# A nanobody against a DUF6894 protein, swap by swap

The target was a DUF6894 domain-containing protein from the Rhizobium/Agrobacterium group: MTEFYFNIVTAAGTILDDEGTDLRDLDIAQTQAVKDVRALMSDAILGGRDISGRVVEICDSSGEVLRTVPFMDTFTRES

The starting nanobody was: QVQLVESGGGLVQAGGSLRLSCAASGSISSIRNMGWYRQAPGKQRELVAAIGSKGTTLYADSVKGRFTISRGNAKNTVYLQMNSLSVEDTAVYYCAASDRPYLWRMLSRSSPAYWGQGTQVTVSS

Modelled complex:
Amino acid sequence: MTEFYFNIVTAAGTILDDEGTDLRDLDIAQTQAVKDVRALMSDAILGGRDISGRVVEICDSSGEVLRTVPFMDTFTRES
Amino acid sequence: QVQLVESGGGLVQAGGSLRLSCAASGSISSIRNMGWYRQAPGKQRELVAAIGSKGTTLYADSVKGRFTISRGNAKNTVYLQMNSLSVEDTAVYYCAASDRPYLWRMLSRSSPAYWGQGTQVTVSS
């Protein structure tokens, strides 16, 4: 188990996760982040807002960014 | 199961203040984040303010500087101090609680597991 912090980078600044979450590994953390991001975007779309320009930074306890998950990368556009 | 009970709503003149309270009962050890949402007639329910288990707060832009969320010592009560109220603040205010981490999940209306029944706040001009 490793503690991960999920920060959201927005145009107006970064929304910090100060609590952290214990998860098995970074792949699990990314899977969790993708699900949460899709939920946020679904809610925003229903309100007529596009927040797909945001990014999740998955960080360790020292604040080092281990992985980034752009909101736009969590869904597939129809070609 | 968690039950949430709001109090403190009512009628207030523009420029006035109200303080909302929400008490949680039941399996309260599972609560991670708490917050307030509001729904005006014909509008979608929106986040007003949220507070995490470590006291970090998150506010909607429309209420920053006017509203303050706080959490009681036992962490089973949340308060919303609403100052400088305007007619645009008229809504039903709902207390909500999440058993999931990350305060920013509260930005999604689907994130909270528990909801109160709501308390009416009416701001007259």

The target's site combined an acidic loop (D17, D18, E19), hydrophobic strand residues (F6, I8, I15) and a helical face bearing D36, L40 and D43. The nanobody's CDR1 and CDR2 met the loop, while CDR3 lay across the strands and helix. Numbering is sequential along each chain and follows no antibody scheme.

All structures and changes in binding came from computation, not experiment. Each step was compared with the parent, the best design up to that point.

## CDR1 at the acidic loop

The first swap, R32N, left predicted affinity about the same. The binder's R32 had formed a salt bridge with target E19, which asparagine only grazed. The backbone of binder S53 gained a hydrogen bond to E19, perhaps compensating.

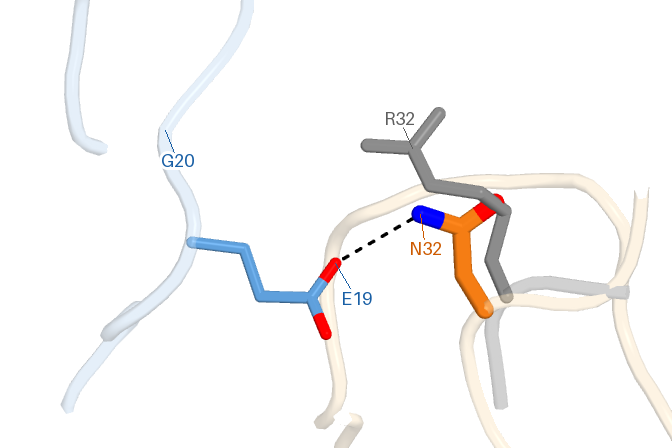
R32N beside target E19 and G20, with the old side chain gray, the new one orange and target residues blue. These views use one predicted model apiece and draw its polar contacts as dashes; the discussion ignores those that don't recur across predictions.

R32S ranked level with the parent. Serine kept no steady contact with the target, so the salt bridge appeared dispensable, as ion pairs exposed to water often are. R32 stayed.

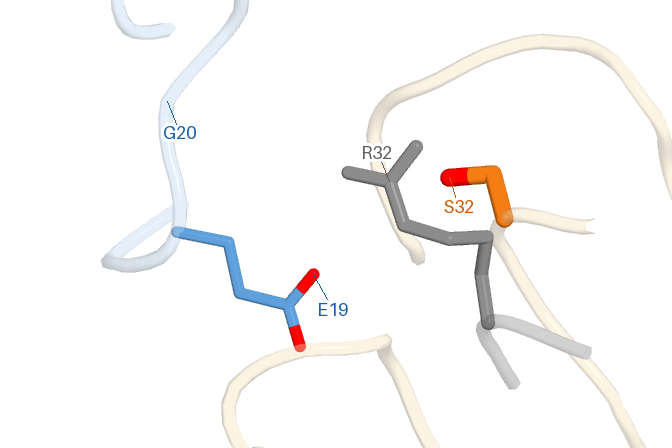
R32S beside target E19 and G20.

## The helical face and CDR2

R109Y was expected neither to help nor to hurt. Tyrosine still rested against target D43, with a backbone hydrogen bond in place of arginine's salt bridge. Charge seemed optional here, and the swap was not kept.

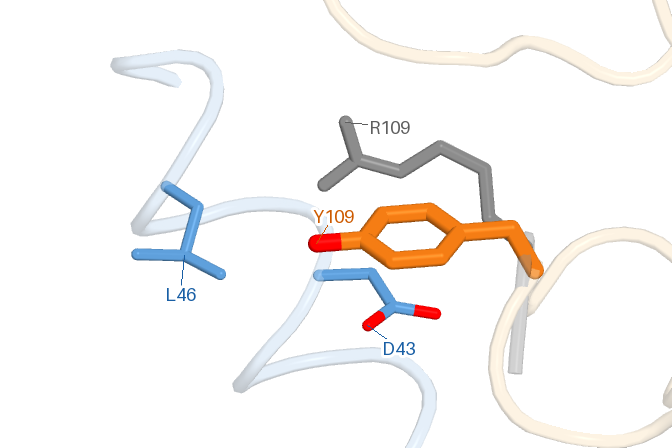
R109Y with target D43 and L46.

The combination of K54R, T56L and S108A made little difference to predicted binding and was set aside. Arginine reproduced lysine's contacts with target D18 and E19. Leucine traded threonine's hydrogen bond to D18 for packing against target L16 and D18, while alanine kept serine's contact with target L40 and added D43.

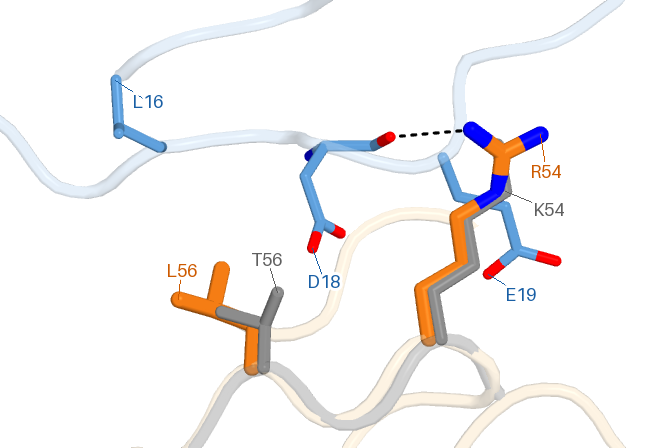
K54R and T56L with target L16, D18 and E19.

## The hydrophobic patch

With L58V, predicted affinity held steady. The shorter valine only brushed target I15, where leucine had packed, and binder S53 lost its hydrogen bond to target E19. The parent retained leucine.

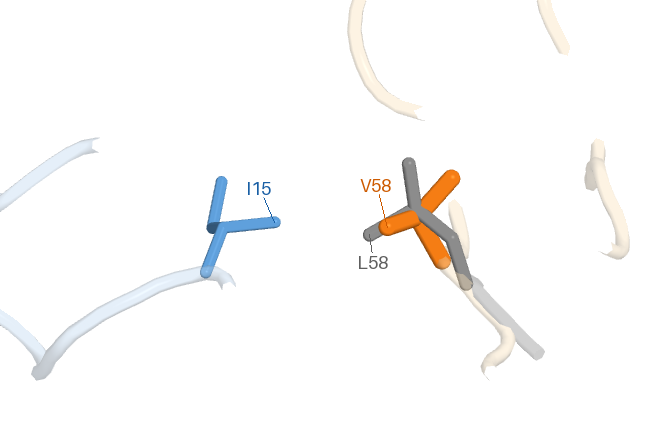
L58V next to target I15.

W104F ranked alongside the parent and was not adopted. Phenylalanine, lacking the indole NH, lost the hydrogen bond to the backbone of target F6, and it no longer packed against I15. It still lay against target F6, I8, D36 and L40, suggesting that an aromatic ring supplied most of what this position needed.

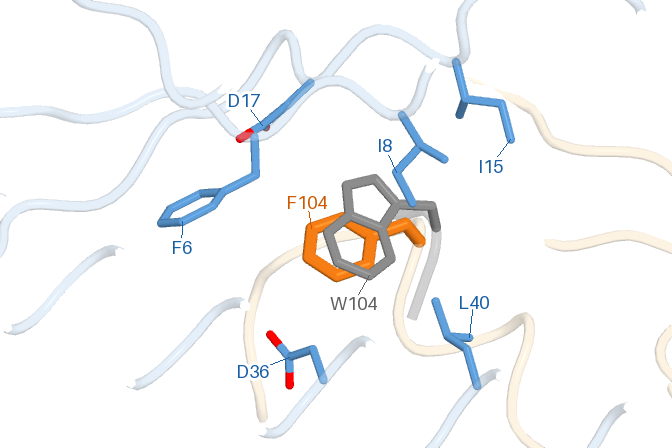
W104F among target F6, I8, I15, D36 and L40.

## CDR3 between loop and helix

Together, S53T, R100K and R105K left predicted binding essentially unchanged. Lysine at 105 preserved the salt bridge to target D36, and position 100 had little contact to lose. Threonine gave up serine's hydrogen bond to target E19, while binder Y102 gained one to target T21. The parent stood.

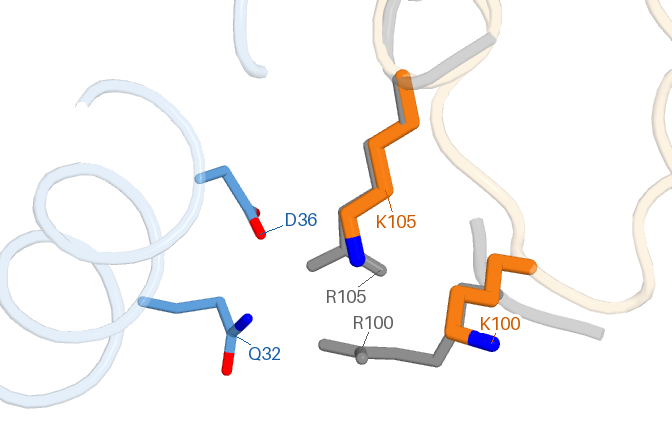
R105K and R100K near target Q32 and D36.

The next step joined R100L, Y102G and L107D, with no appreciable shift in predicted affinity. Glycine surrendered tyrosine's packing against target F6, Q32 and D36, and L100 made no lasting contact. D107 formed salt bridges with target R49 and R54, which may have offset the loss. None of these swaps was kept.

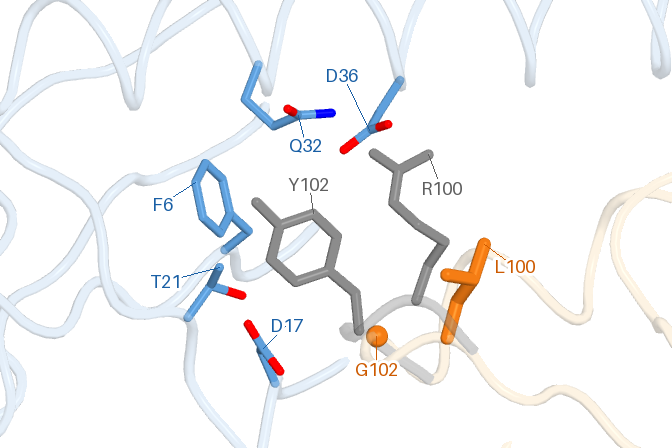
Y102G and R100L near target F6, D17, Q32 and D36.

T56L, Y102R and L103G, made together, were predicted to improve binding and gave a new parent. Like tyrosine, R102 lay against target F6, but it also reached D17, formed a salt bridge with D36 and made a backbone hydrogen bond to E19. L56 replaced a hydrogen bond to target D18 with packing, and position 103 had no steady contact before or after. Arginine's long stem and charged tip plausibly suited an aromatic residue flanked by acids, although this step could not apportion the credit.

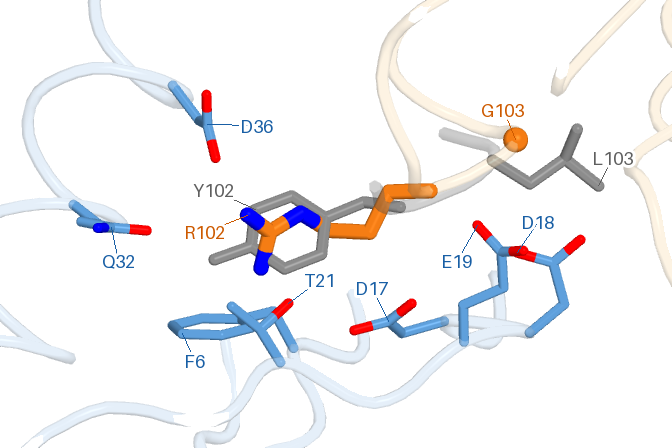
Y102R and L103G with target F6, D17, D18, E19 and D36.

## CDR2 along the loop and strand

K54D ranked far worse than the new parent and was dropped. Lysine had lain against target D18 and E19, whereas the variant could not be placed reliably on the target. Repulsion between neighboring carboxylates was a likely cause, consistent with the earlier tolerance of arginine here.

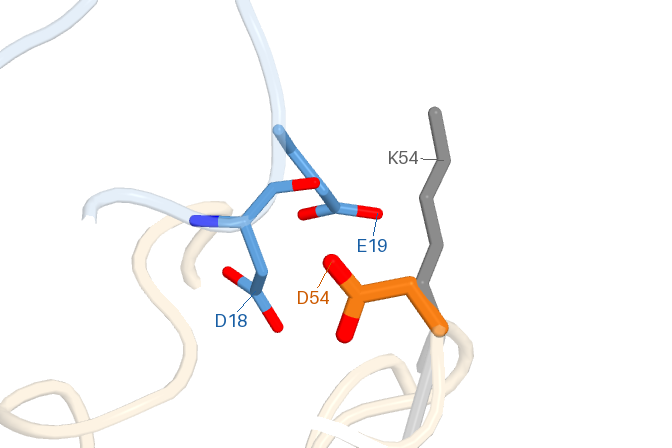
K54D near target D18 and E19, with the variant laid onto the parent's pose.

L56G had little effect on predicted binding, so leucine remained. Glycine replaced side-chain packing against target D18 with a backbone hydrogen bond. Nearby, binder K54 gained a hydrogen bond to the backbone of target E19 as S53 lost its bond to that residue.

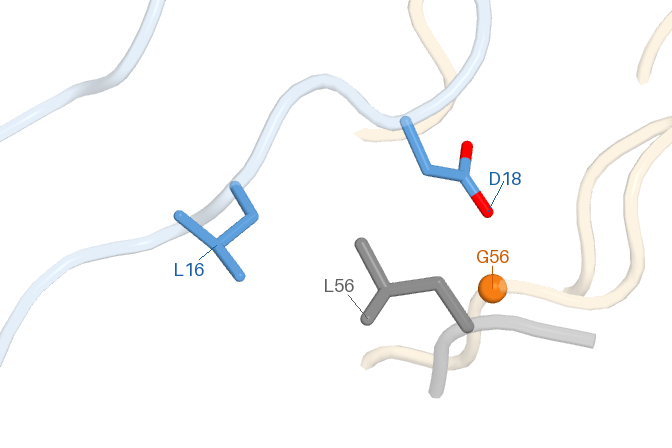
L56G beside target L16 and D18.

L58G was predicted to impair binding severely and was discarded. No dependable binding geometry emerged, although leucine had only skimmed target I15 in this parent, too faint a contact to explain the loss. Since valine had been tolerated, a side chain here may have supported the nanobody's own structure.

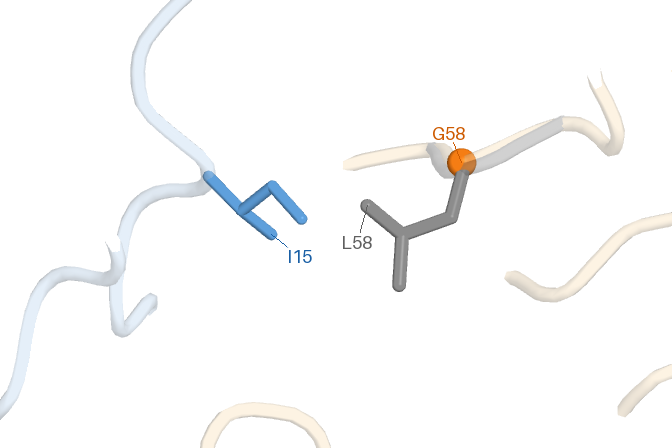
L58G near target I15, with the variant overlaid on the parent's pose.

## CDR2 and CDR3 around the acidic loop

With S53R, R102P and S108A, predicted affinity decreased sharply, and the parent was retained. The variant had no trustworthy pose. Proline could not supply R102's salt bridge to target D36, and arginine may have been too bulky where S53 had bonded to target E19. S108 had made only glancing contacts, but no single swap could be blamed.

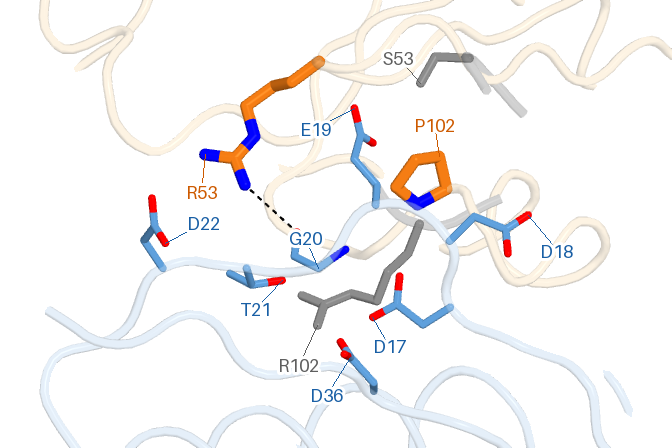
R102P and S53R with target residues D17 through D22 and D36.

P101Y was expected to hurt greatly and was not carried forward. Proline had rested against target E19, and the tyrosine variant found no convincing placement. The larger ring may have crowded the site, or CDR3 may have needed proline's rigid backbone.

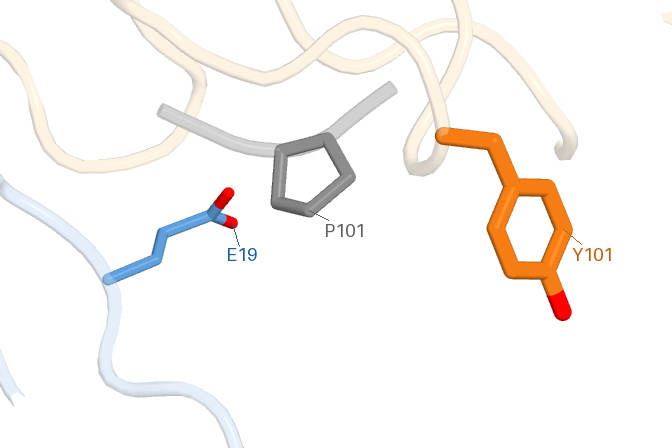
P101Y near target E19, with the variant superimposed on the parent's pose.

G103L, which restored the starting residue, ranked far better and became the parent. Neither glycine nor leucine touched the target steadily, so contacts did not explain the gain. Leucine allows fewer backbone conformations and may have steadied CDR3 between R102 and W104.

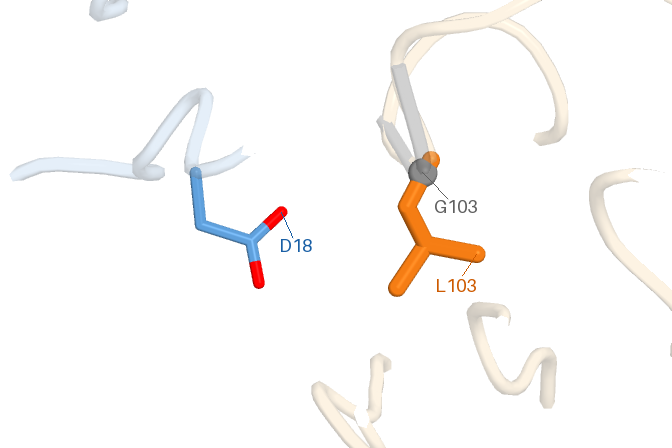
G103L near target D18.

Predicted affinity increased with L56F, which was carried forward. Both side chains lay against target D18, but the ring perhaps covered the loop more fully. The backbone of binder L103 gained a hydrogen bond to D18 while binder K54 lost its bond to that residue's backbone. Because glycine had matched leucine, the benefit seemed to reflect the ring or this rearrangement more than size alone.

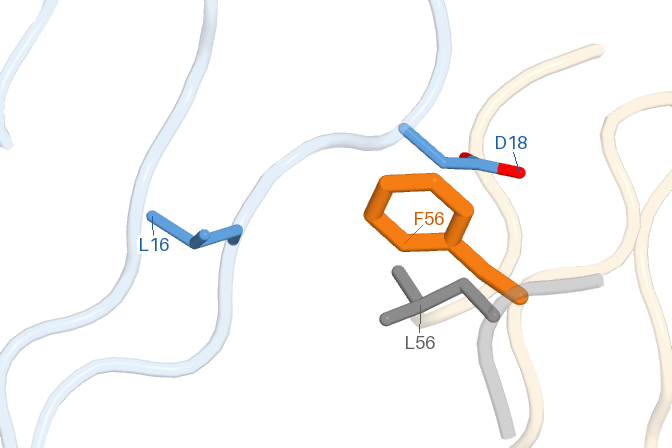
L56F beside target L16 and D18.

F56L, R102I and S108A in combination were predicted to impair binding greatly, and the parent was kept. The pose shifted, leaving isoleucine against target F6, A33, D36 and V56, with a backbone hydrogen bond to D36. Gone were arginine's salt bridges to target D17 and D36, its hydrogen bonds to T21 and Q32, and binder L103's bond to D18. L56 still met target D18, and position 108 remained marginal. Losing arginine's polar network probably mattered, but the step also undid the favorable L56F.

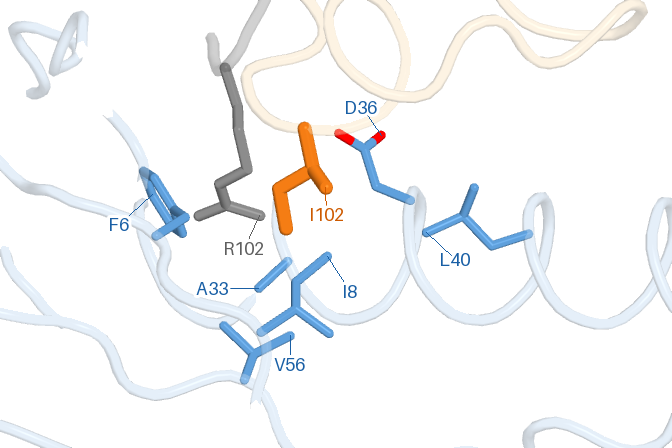
R102I among target F6, A33, D36 and V56, with the parent laid onto the new pose.

## The interface as a whole

The best design differed from the start by T56F and Y102R and ranked far better in predicted binding: QVQLVESGGGLVQAGGSLRLSCAASGSISSIRNMGWYRQAPGKQRELVAAIGSKGFTLYADSVKGRFTISRGNAKNTVYLQMNSLSVEDTAVYYCAASDRPRLWRMLSRSSPAYWGQGTQVTVSS

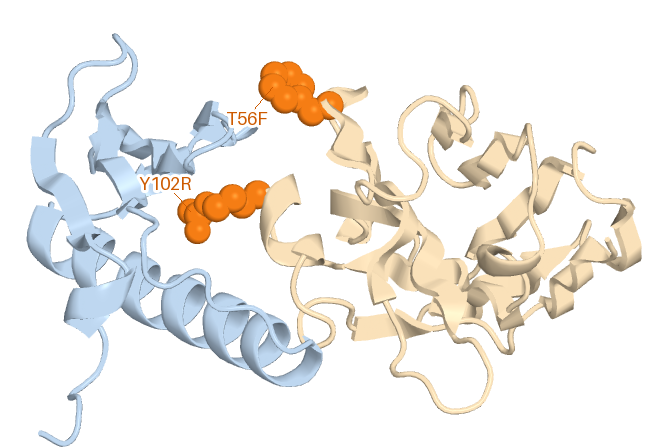
The final complex, with the target pale blue, the binder pale orange and side chains that differ from the start as orange spheres.

The predictions favored a binder that met this target's acids with positive charge and its hydrophobic patch with an aromatic ring. In CDR3, that meant arginine at 102, lying on target F6 and bridging D17 and D36, although its contribution was never isolated. Position 104 accepted tryptophan or phenylalanine against target F6, I8 and L40, and 105 accepted arginine or lysine opposite D36. Proline at 101 and leucine at 103 were preferred, possibly for loop shape. In CDR2, the predictions favored a basic residue at 54, phenylalanine at 56 over target D18, and leucine or valine at 58. The salt bridges from binder positions 32 and 109 each appeared replaceable.

The predictions argued against aspartate at 54, glycine at 58 or 103, and tyrosine at 101. Less certainly, because other swaps came with them, they also disfavored arginine at 53 and proline or isoleucine at 102.